# Nanobody changes against a putative tail protein from a viral metagenome

Target, a putative tail protein or one domain of it: MNFSKYINLLYKNLGRDFNGVDCFGLLYLIFREERNIVLPDYTELKYSKEWYKHQENHIINNINDSWIRVSKPYKTYDAIIFYNFGRVSSFIANHIGMYIGDNKFIHIMENTTSRVNNLDSYWVSKLYGTIRYKEVS

Starting nanobody, numbered sequentially along the chain: QVQLVESGGGLVQPGRSLRLSCAASGYTFSDDALAWYRQAPGKQRELVASIGPLGITDYADSVKGRFTISRDNGKNTVYLQMNSLKPEDTAVYYCNVPLFRYWGQGTQVTVSS

A model of the two together, with the target as the first chain:
Amino acid sequence: MNFSKYINLLYKNLGRDFNGVDCFGLLYLIFREERNIVLPDYTELKYSKEWYKHQENHIINNINDSWIRVSKPYKTYDAIIFYNFGRVSSFIANHIGMYIGDNKFIHIMENTTSRVNNLDSYWVSKLYGTIRYKEVS
Amino acid sequence: QVQLVESGGGLVQPGRSLRLSCAASGYTFSDDALAWYRQAPGKQRELVASIGPLGITDYADSVKGRFTISRDNGKNTVYLQMNSLKPEDTAVYYCNVPLFRYWGQGTQVTVSS
């Protein structure tokens, strides 16, 4: 599998296509393009007043119903979730990338372009958990 | 099926110690951050301590210096060593693996004279 067309994409808040993506948007785009799967996306659910009275974690909110928790070995398309990225405290999941094989993941950070990193000790030290999308049954 | 089972709670006098354990089945603690939470009657559940996959820990201010979180991936278990216990530590303690919707039964810790 060649992910080169997903490298160097521009960051765009709420972006979900090749014109720009945010961290979840990158996974959304890859799943749509490579697997013909439109991932559930609850980021735009803003109409429940009770829902907004609680601290909201958009990464977790988009994932929990359609994904299962996994341990090594990882597979291509597994979502890798990181916590307290950028020195945020309080055990908060705030970044997500996609495993692409060979101990590598693709991701995008605010004000940057998408890139591939090794899942080295720096990234592992911030690993919140890894999840796999449930096949439609 | 993932299950989390907390144990080690009890009734103790102030200043004493307890060691909580949380064993998992159906899931392997290796690549995850793990956490302990507690919930006192009438209060919201609160984070007590967290530990990353490489052993980096963090603590709520109210327990820092008194509690120690640790993990033993070989035994698939996370621990909370609680020293110098105070009445305000009285709560049901839960372990947590991120992204799980289910909380176990927890283990009751009661600190009173």
């Amino acid at each position: 599998m060649n992910f080169s067309k997903y490298i160097n994409l521009l960051y765009k808040n709420l972006g979900r296509d090749f014109n720009g993506v945010d961290c979840f948007g990158l996974l959304y785009l890859i799943f749509r393009e490579e697997r013909n799967i439109v991932l559930p996306d609850y980021t735009e659910l803003k109409y429940s007043k009770e829902w907004y009275k609680h601290q909201e974690n958009h990464i977790i909110n988009n994932i929990n119903d359609s994904w299962i928790r996994v341990s090594k070995p990882y597979k291509t398309y597994d979502a890798i979730i990181f916590y307290n990225f950028g020195r945020v405290s309080s055990f908060i999941a705030n970044h997500i990338g996609m495993y692409i094989g060979d101990n590598k993941f693709i991701h995008i950070m605010e004000n940057t372009t998408s890139r591939v990193n090794n899942l080295d000790s720096y990234w592992v030290s911030k690993l919140y958990g890894t999840i796999r999308y449930k096949e439609v049954s | 099926q993932v299950q989390l089972v907390e144990s080690g709670g009890g009734l103790v006098q102030p200043g004493r110690s307890l060691r909580l354990s949380c064993a998992a089945s159906g899931y392997t603690f290796s690549d995850d951050a793990l956490a302990w939470y507690r919930q006192a009657p009438g209060k919201q559940r609160e984070l007590v301590a967290s530990i990353g996959p490489l052993g980096i820990t963090d603590y709520a201010d109210s327990v820092k210096g008194r509690f120690t979180i640790s993990r033993d991936n070989g035994k698939n278990t996370v621990y909370l060593q609680m020293n110098s216990l105070k009445p305000e530590d009285t709560a049901v303690y839960y372990c947590n693996v991120p992204l799980f919707r289910y909380w176990g039964q927890g283990t009751q810790v009661t600190v009173s004279s």

All structures and shifts in binding described here were computed, and none was observed in an experiment.

## p.Ile51Leu and p.Leu99Met

For this mutant, binding was expected to be far weaker than that of the starting design, the first reference. In the binder's CDR3, Leu99 had nestled against target Ile60, Arg69, Ile81 and Tyr128, while Ile51 in CDR2 only grazed target Tyr83. The mutant could not be placed reliably on the target. Flexible, unbranched methionine may have fitted this mostly hydrophobic site less well, but either change could have been responsible.

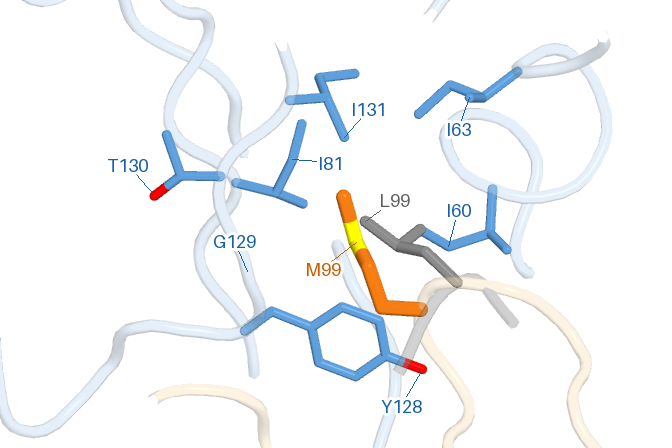
The p.Leu99Met change near target Ile60, Ile81, Tyr128 and Ile131, with the old side chain gray, the new one orange and the target's residues blue. Only one of the repeated predictions is pictured each time, with dashes for its possible hydrogen bonds; some don't hold up in repeat predictions, and the text doesn't count them.

## p.Ala33Ile and p.Val97Tyr

This mutant's predicted grip was far looser than the reference's. Ala33 in CDR1 had lain against target Tyr83, Phe91 and Tyr128, close enough to form a backbone-to-backbone hydrogen bond with Tyr128. Val97 in CDR3 had only brushed target Arg69. No dependable binding mode emerged, perhaps because isoleucine disturbed the close fit at 33 or tyrosine crowded the base of CDR3.

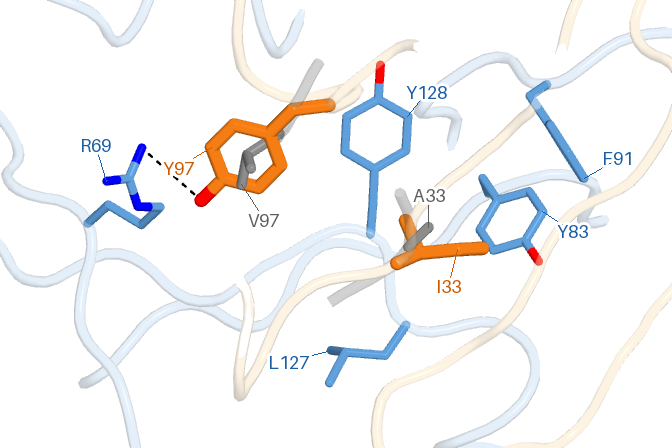
The p.Ala33Ile and p.Val97Tyr changes beside target Arg69, Tyr83, Phe91 and Tyr128.

## p.Asp31Trp and p.Tyr102Asn

With these changes, the binder was predicted to bind better. Asp31 in CDR1 had touched target Lys72 and Tyr74, hydrogen-bonding to the former's backbone and to the latter. Tryptophan gave up those bonds but stayed against both residues and reached target Val124 and Leu127. Binder Pro53 also met Val124, while Tyr27 lost its hydrogen bond and Asp32 its salt bridge to target Arg69.

Burying hydrophobic surface under the broad indole ring plausibly outweighed these losses. Position 102 in CDR3 made no lasting contact before or after, although an indirect contribution remained possible. This mutant became the reference.

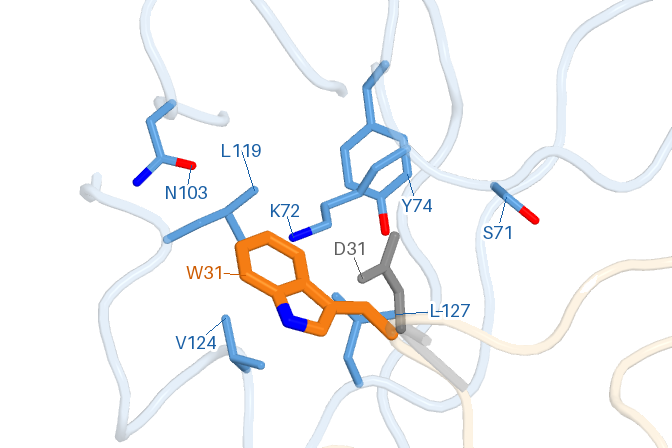
The p.Asp31Trp change among target Lys72, Tyr74, Leu119, Val124 and Leu127.

## p.Leu34Phe and p.Ala35Met

Binding was expected to be much weaker than the reference's, and the modelled placement was uncertain. In CDR1, Ala35 had rested on target Phe91, which Leu34 scarcely reached. Methionine may have been too long for that gap. Position 34 usually faces a nanobody's core, so phenylalanine could also have distorted the loop from within.

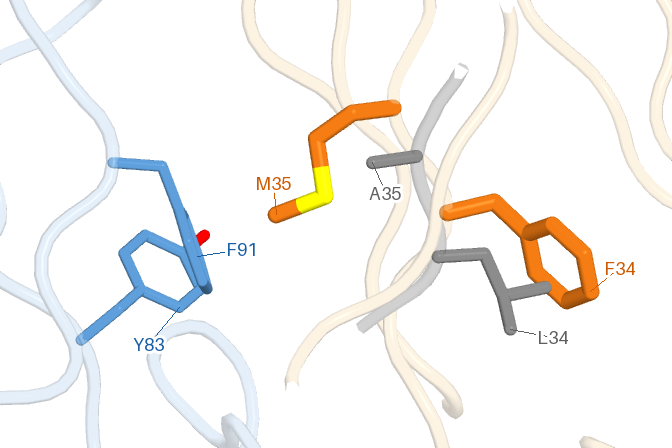
The p.Ala35Met and p.Leu34Phe changes near target Tyr83 and Phe91.

## p.Leu54Trp and p.Leu99Trp

The modelled hold on the target was far looser than before. Leu54 in CDR2 had covered the target's helical Ser121, Val124 and Ser125. Binder Leu99 had contacted target Ile60, Arg69, Ile81, Tyr128 and Ile131, with a backbone hydrogen bond to Arg69. With both tryptophans, no convincing complex was found, suggesting that at least one site needed leucine's shape more than extra surface.

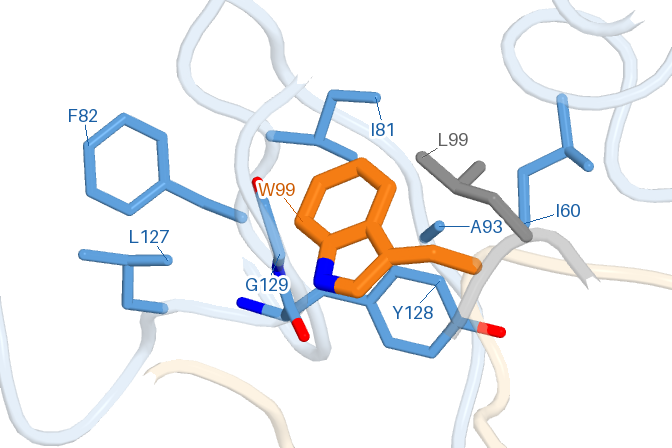
The p.Leu99Trp change laid onto the earlier design's pose, near target Ile60, Ile81, Tyr128 and Gly129.

## p.Tyr27Thr and p.Phe100Leu

Once these changes were made, the binder was predicted to bind better than the reference. Tyr27 in CDR1 had leaned on target Arg69, whereas threonine hydrogen-bonded to it. In CDR3, Leu100 lay against that arginine as phenylalanine had. Binder Asp32 regained its salt bridge to Arg69, and the backbone of Thr28 switched its hydrogen bond from target Ser71 to Arg69. Binder Ala33 added a backbone bond to target Leu127, while Pro53 left target Val124.

The smaller side chains may have let polar partners gather around the arginine, though their separate contributions were unknown. This mutant became the reference, carrying p.Asp31Trp and p.Tyr102Asn forward too.

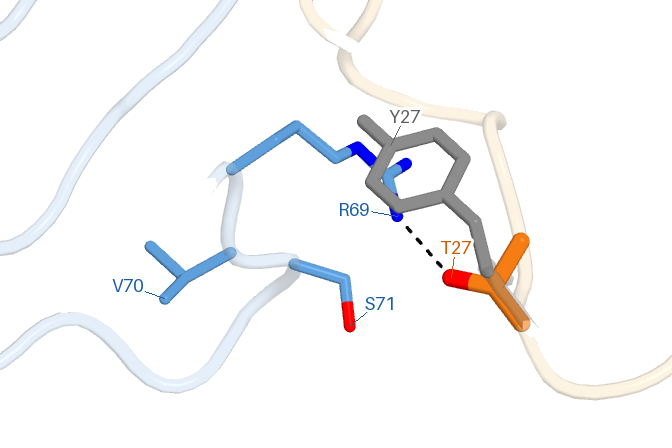
The p.Tyr27Thr change beside target Arg69, Val70 and Ser71.

## p.Asp32Lys and p.Leu54Val

For this pair, expected binding fell far below the reference's, with no trustworthy pose. Lysine put a positive charge where the binder's Asp32 had formed a salt bridge with target Arg69, making repulsion a likely factor. The shorter valine at binder position 54 may also have fallen short of target Ser121, Val124 and Ser125.

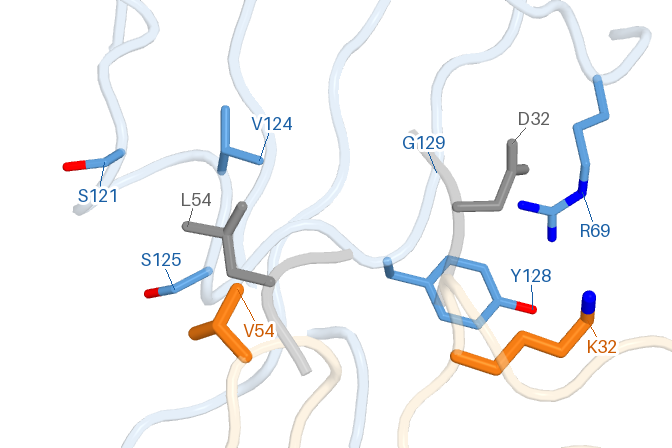
The p.Leu54Val and p.Asp32Lys changes with target Arg69, Ser121, Val124 and Ser125.

## p.Pro98Val and p.Arg101Phe

The predicted grip was much looser than the reference's. In CDR3, Pro98 had sat against target Phe91 and Tyr128, and Arg101 had formed a salt bridge with target Asp65 and a hydrogen bond to the backbone of Asn64. The mutant had no reliable placement. Phenylalanine could supply neither polar interaction, and valine lacked the ring that restrains proline's backbone.

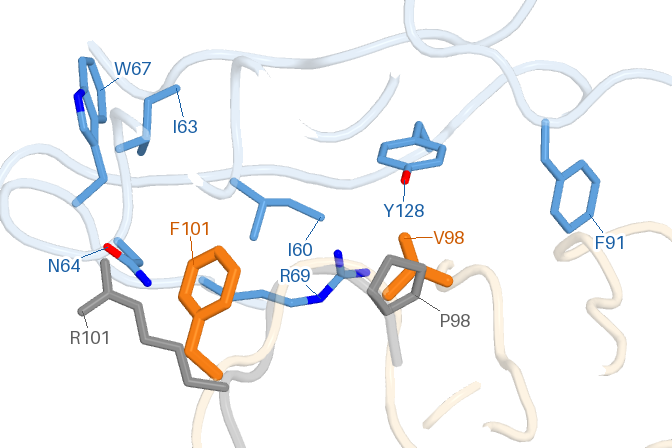
The p.Arg101Phe and p.Pro98Val changes near target Asn64, Arg69, Phe91 and Tyr128.

## p.Asp58Ser and p.Leu99Ile

This mutant was predicted to bind worse than the reference. At binder position 99, isoleucine kept target Arg69, Tyr128, Gly129 and Ile131 but exchanged Ile81 for Thr130. In CDR2, Asp58 had touched target Ser90, while serine only skimmed Ser89. Binder Trp31 also lost target Tyr74. Branching nearer the backbone may have kept isoleucine from reaching Ile81, though the lost contact at 58 could have mattered too.

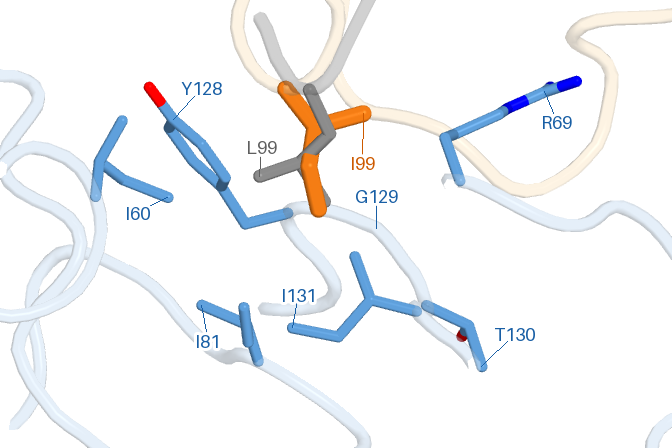
The p.Leu99Ile change among target Arg69, Ile81, Tyr128, Thr130 and Ile131.

## p.Leu34Ile and p.Pro53Ile

Here we expected weaker binding than the reference's. In CDR2, Ile53 kept proline's contact with target Leu127 and added Val124, while binder position 34 still barely reached target Phe91. However, binder Trp31 lost target Tyr74 and Leu127, and Ala33 lost its backbone bond to Leu127. The local gain seemed to come at the expense of CDR1's seating, through either change.

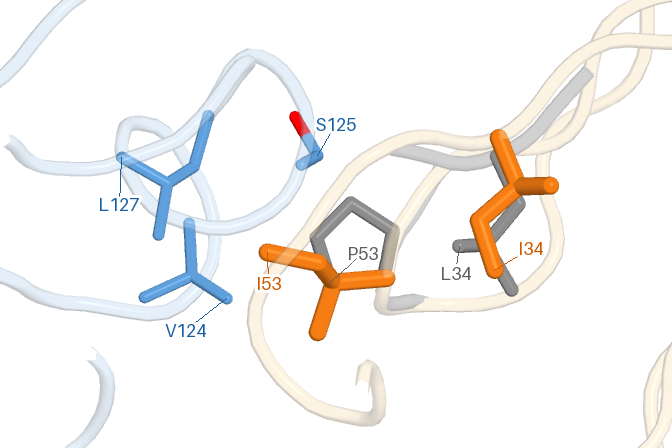
The p.Pro53Ile and p.Leu34Ile changes with target Val124, Ser125 and Leu127.

## p.Leu34Asn and p.Leu100Met

The computed grip was far looser than before. Binder Met100 did not maintain leucine's contact with target Arg69, and Asn34 remained marginal to target Phe91. Binder Ala33 lost its backbone bonds to target Leu127 and Tyr128, along with its packing on Tyr128. New contacts from binder Pro53 to target Val124 and from Pro98's backbone to Arg69 did not compensate. A polar residue at the probably buried position 34 may have unsettled neighbouring Ala33.

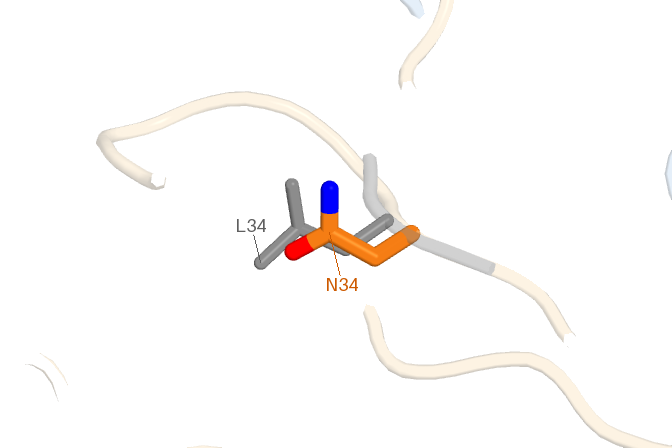
The p.Leu34Asn change, with no target residue close enough to be drawn.

## p.Asp58Gly and p.Leu99Phe

With these changes, the binder was predicted to bind far worse, and its position on the target was unresolved. Glycine removed the binder side chain that had met target Ser90. Phenylalanine put a rigid ring where Leu99 had fitted against target Arg69, Ile81, Tyr128, Gly129 and Ile131. That site may have required a particular shape as well as hydrophobicity.

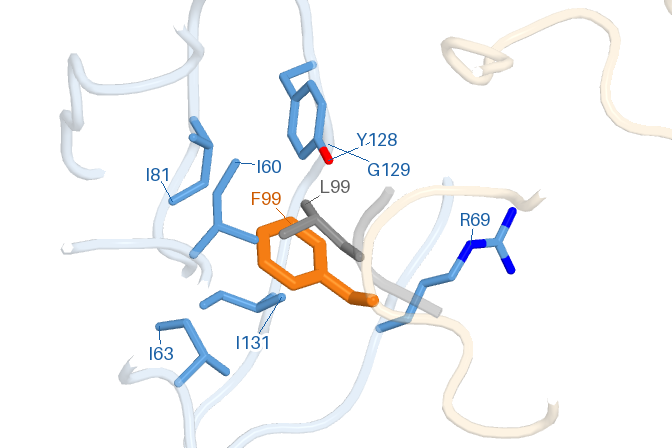
The p.Leu99Phe change among target Arg69, Ile81, Tyr128, Gly129 and Ile131.

## p.Trp31Asp and p.Pro98Val

Expected binding was far weaker than the reference's. Binder Trp31 had spanned target Lys72, Tyr74, Leu119, Val124 and Leu127, whereas aspartate held only Lys72, touching it and hydrogen-bonding to its backbone. Binder Val98 preserved proline's contacts with target Phe91 and Tyr128. Binder Asp32 gained packing on target Arg69, but Ala33 lost its backbone bond to target Leu127.

The contacts pointed to the loss of tryptophan, without clearing valine. Because Val98 allowed a defined pose here, p.Arg101Phe became the likelier cause of the earlier loss of placement.

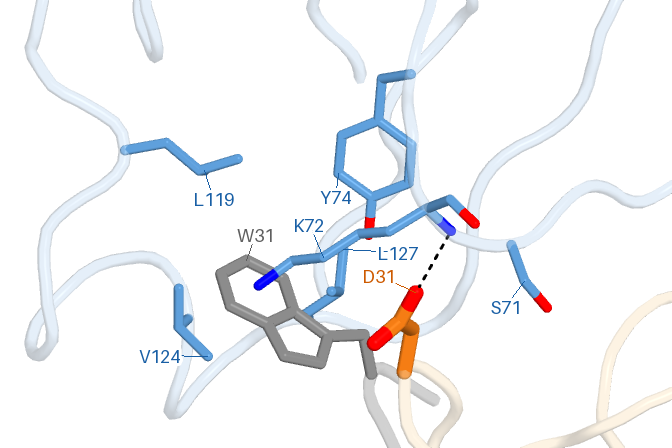
The p.Trp31Asp change near target Lys72, Tyr74, Leu119, Val124 and Leu127.

## p.Leu34Tyr and p.Pro98Met

This mutant's hold was modelled as much looser than the reference's, and no credible binding mode was found. Methionine replaced the binder's compact Pro98 against target Phe91 and Tyr128, possibly loosening CDR3. Binder Leu34 had hardly touched Phe91, so any harm from tyrosine more likely arose within the nanobody's fold.

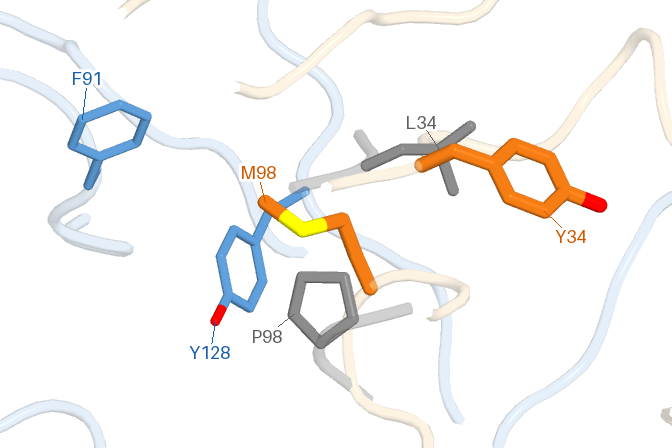
The p.Pro98Met and p.Leu34Tyr changes beside target Phe91 and Tyr128.

## p.Ala33Ser and p.Leu99Tyr

These changes were predicted to make the binder bind far worse, again without a dependable pose. Serine brought a hydroxyl to where binder Ala33 had met target Tyr83, Phe91 and Tyr128. Tyrosine brought bulk and another hydroxyl to Leu99's site by target Ile81 and Ile131. Poor fit or burial of an unpaired polar group could have hurt at either position.

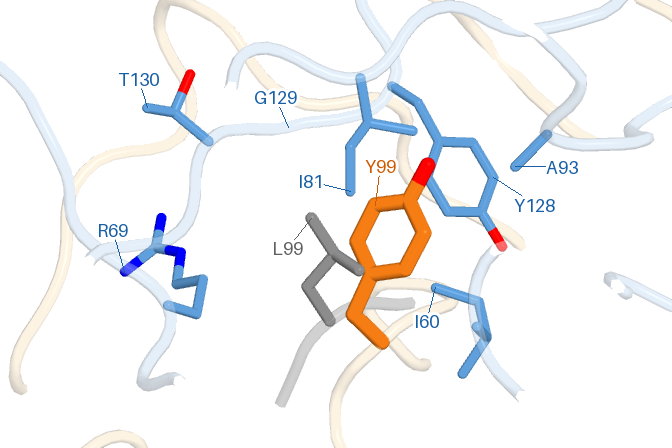
The p.Leu99Tyr change laid onto the earlier design's pose, near target Arg69, Ile81, Tyr128 and Gly129.

## p.Thr28Pro and p.Val97Ala

For this mutant, we expected binding far weaker than the reference's. Binder Pro28 kept the backbone hydrogen bond to target Arg69, and Phe29 gained contact with that arginine, while Ala97 lost valine's faint touch on it. Farther away, binder Trp31 lost target Tyr74 and Leu127, and Pro98 lost target Phe91. The changed residues' own contacts explained little, so shifts in the loops seemed more likely.

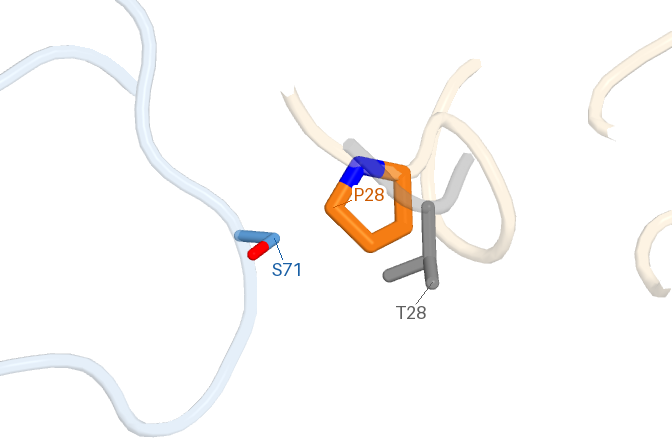
The p.Thr28Pro change near target Ser71.

## The final design

The best design carried p.Tyr27Thr, p.Asp31Trp, p.Phe100Leu and p.Tyr102Asn. It was predicted to bind far better than the start, with a confidently modelled interface.

Final sequence: QVQLVESGGGLVQPGRSLRLSCAASGTTFSWDALAWYRQAPGKQRELVASIGPLGITDYADSVKGRFTISRDNGKNTVYLQMNSLKPEDTAVYYCNVPLLRNWGQGTQVTVSS

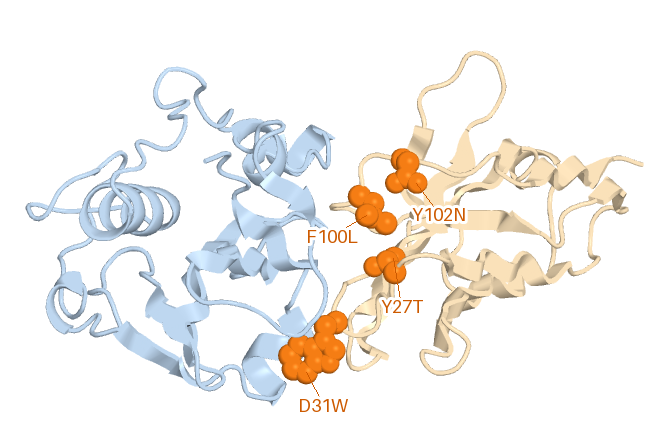
The whole final complex, with the target pale blue, the binder pale orange and the side chains that differ from the start as orange spheres.

## What the target wanted

The predictions favored a broad aromatic side chain at binder position 31, spanning the target patch from Lys72 and Tyr74 to Leu119, Val124 and Leu127. Around target Arg69 they favored a small hydrogen-bonding residue at 27, the backbone of 28, an acid at 32 and leucine at 100. Binder Arg101 supplied the opposite charge for target Asp65.

At the centre, they favored compact residues against the target's aromatics: Ala33, Ala35 and Pro98 all met Phe91, and Ala33 paired its backbone with target Leu127 and Tyr128. Leucine was preferred at binder position 99, against target Ile81, Tyr128 and Ile131, and at 54, on the helix bearing Val124.

The predictions disfavored reversing the charge at binder position 32, removing it at 101, adding bulk or polarity at 33, and placing aromatics at 99. Every mutant that replaced Leu34 or Val97 also fared worse, although those residues scarcely touched the target. Since all changes came in pairs, these preferences remained inferences about individual positions.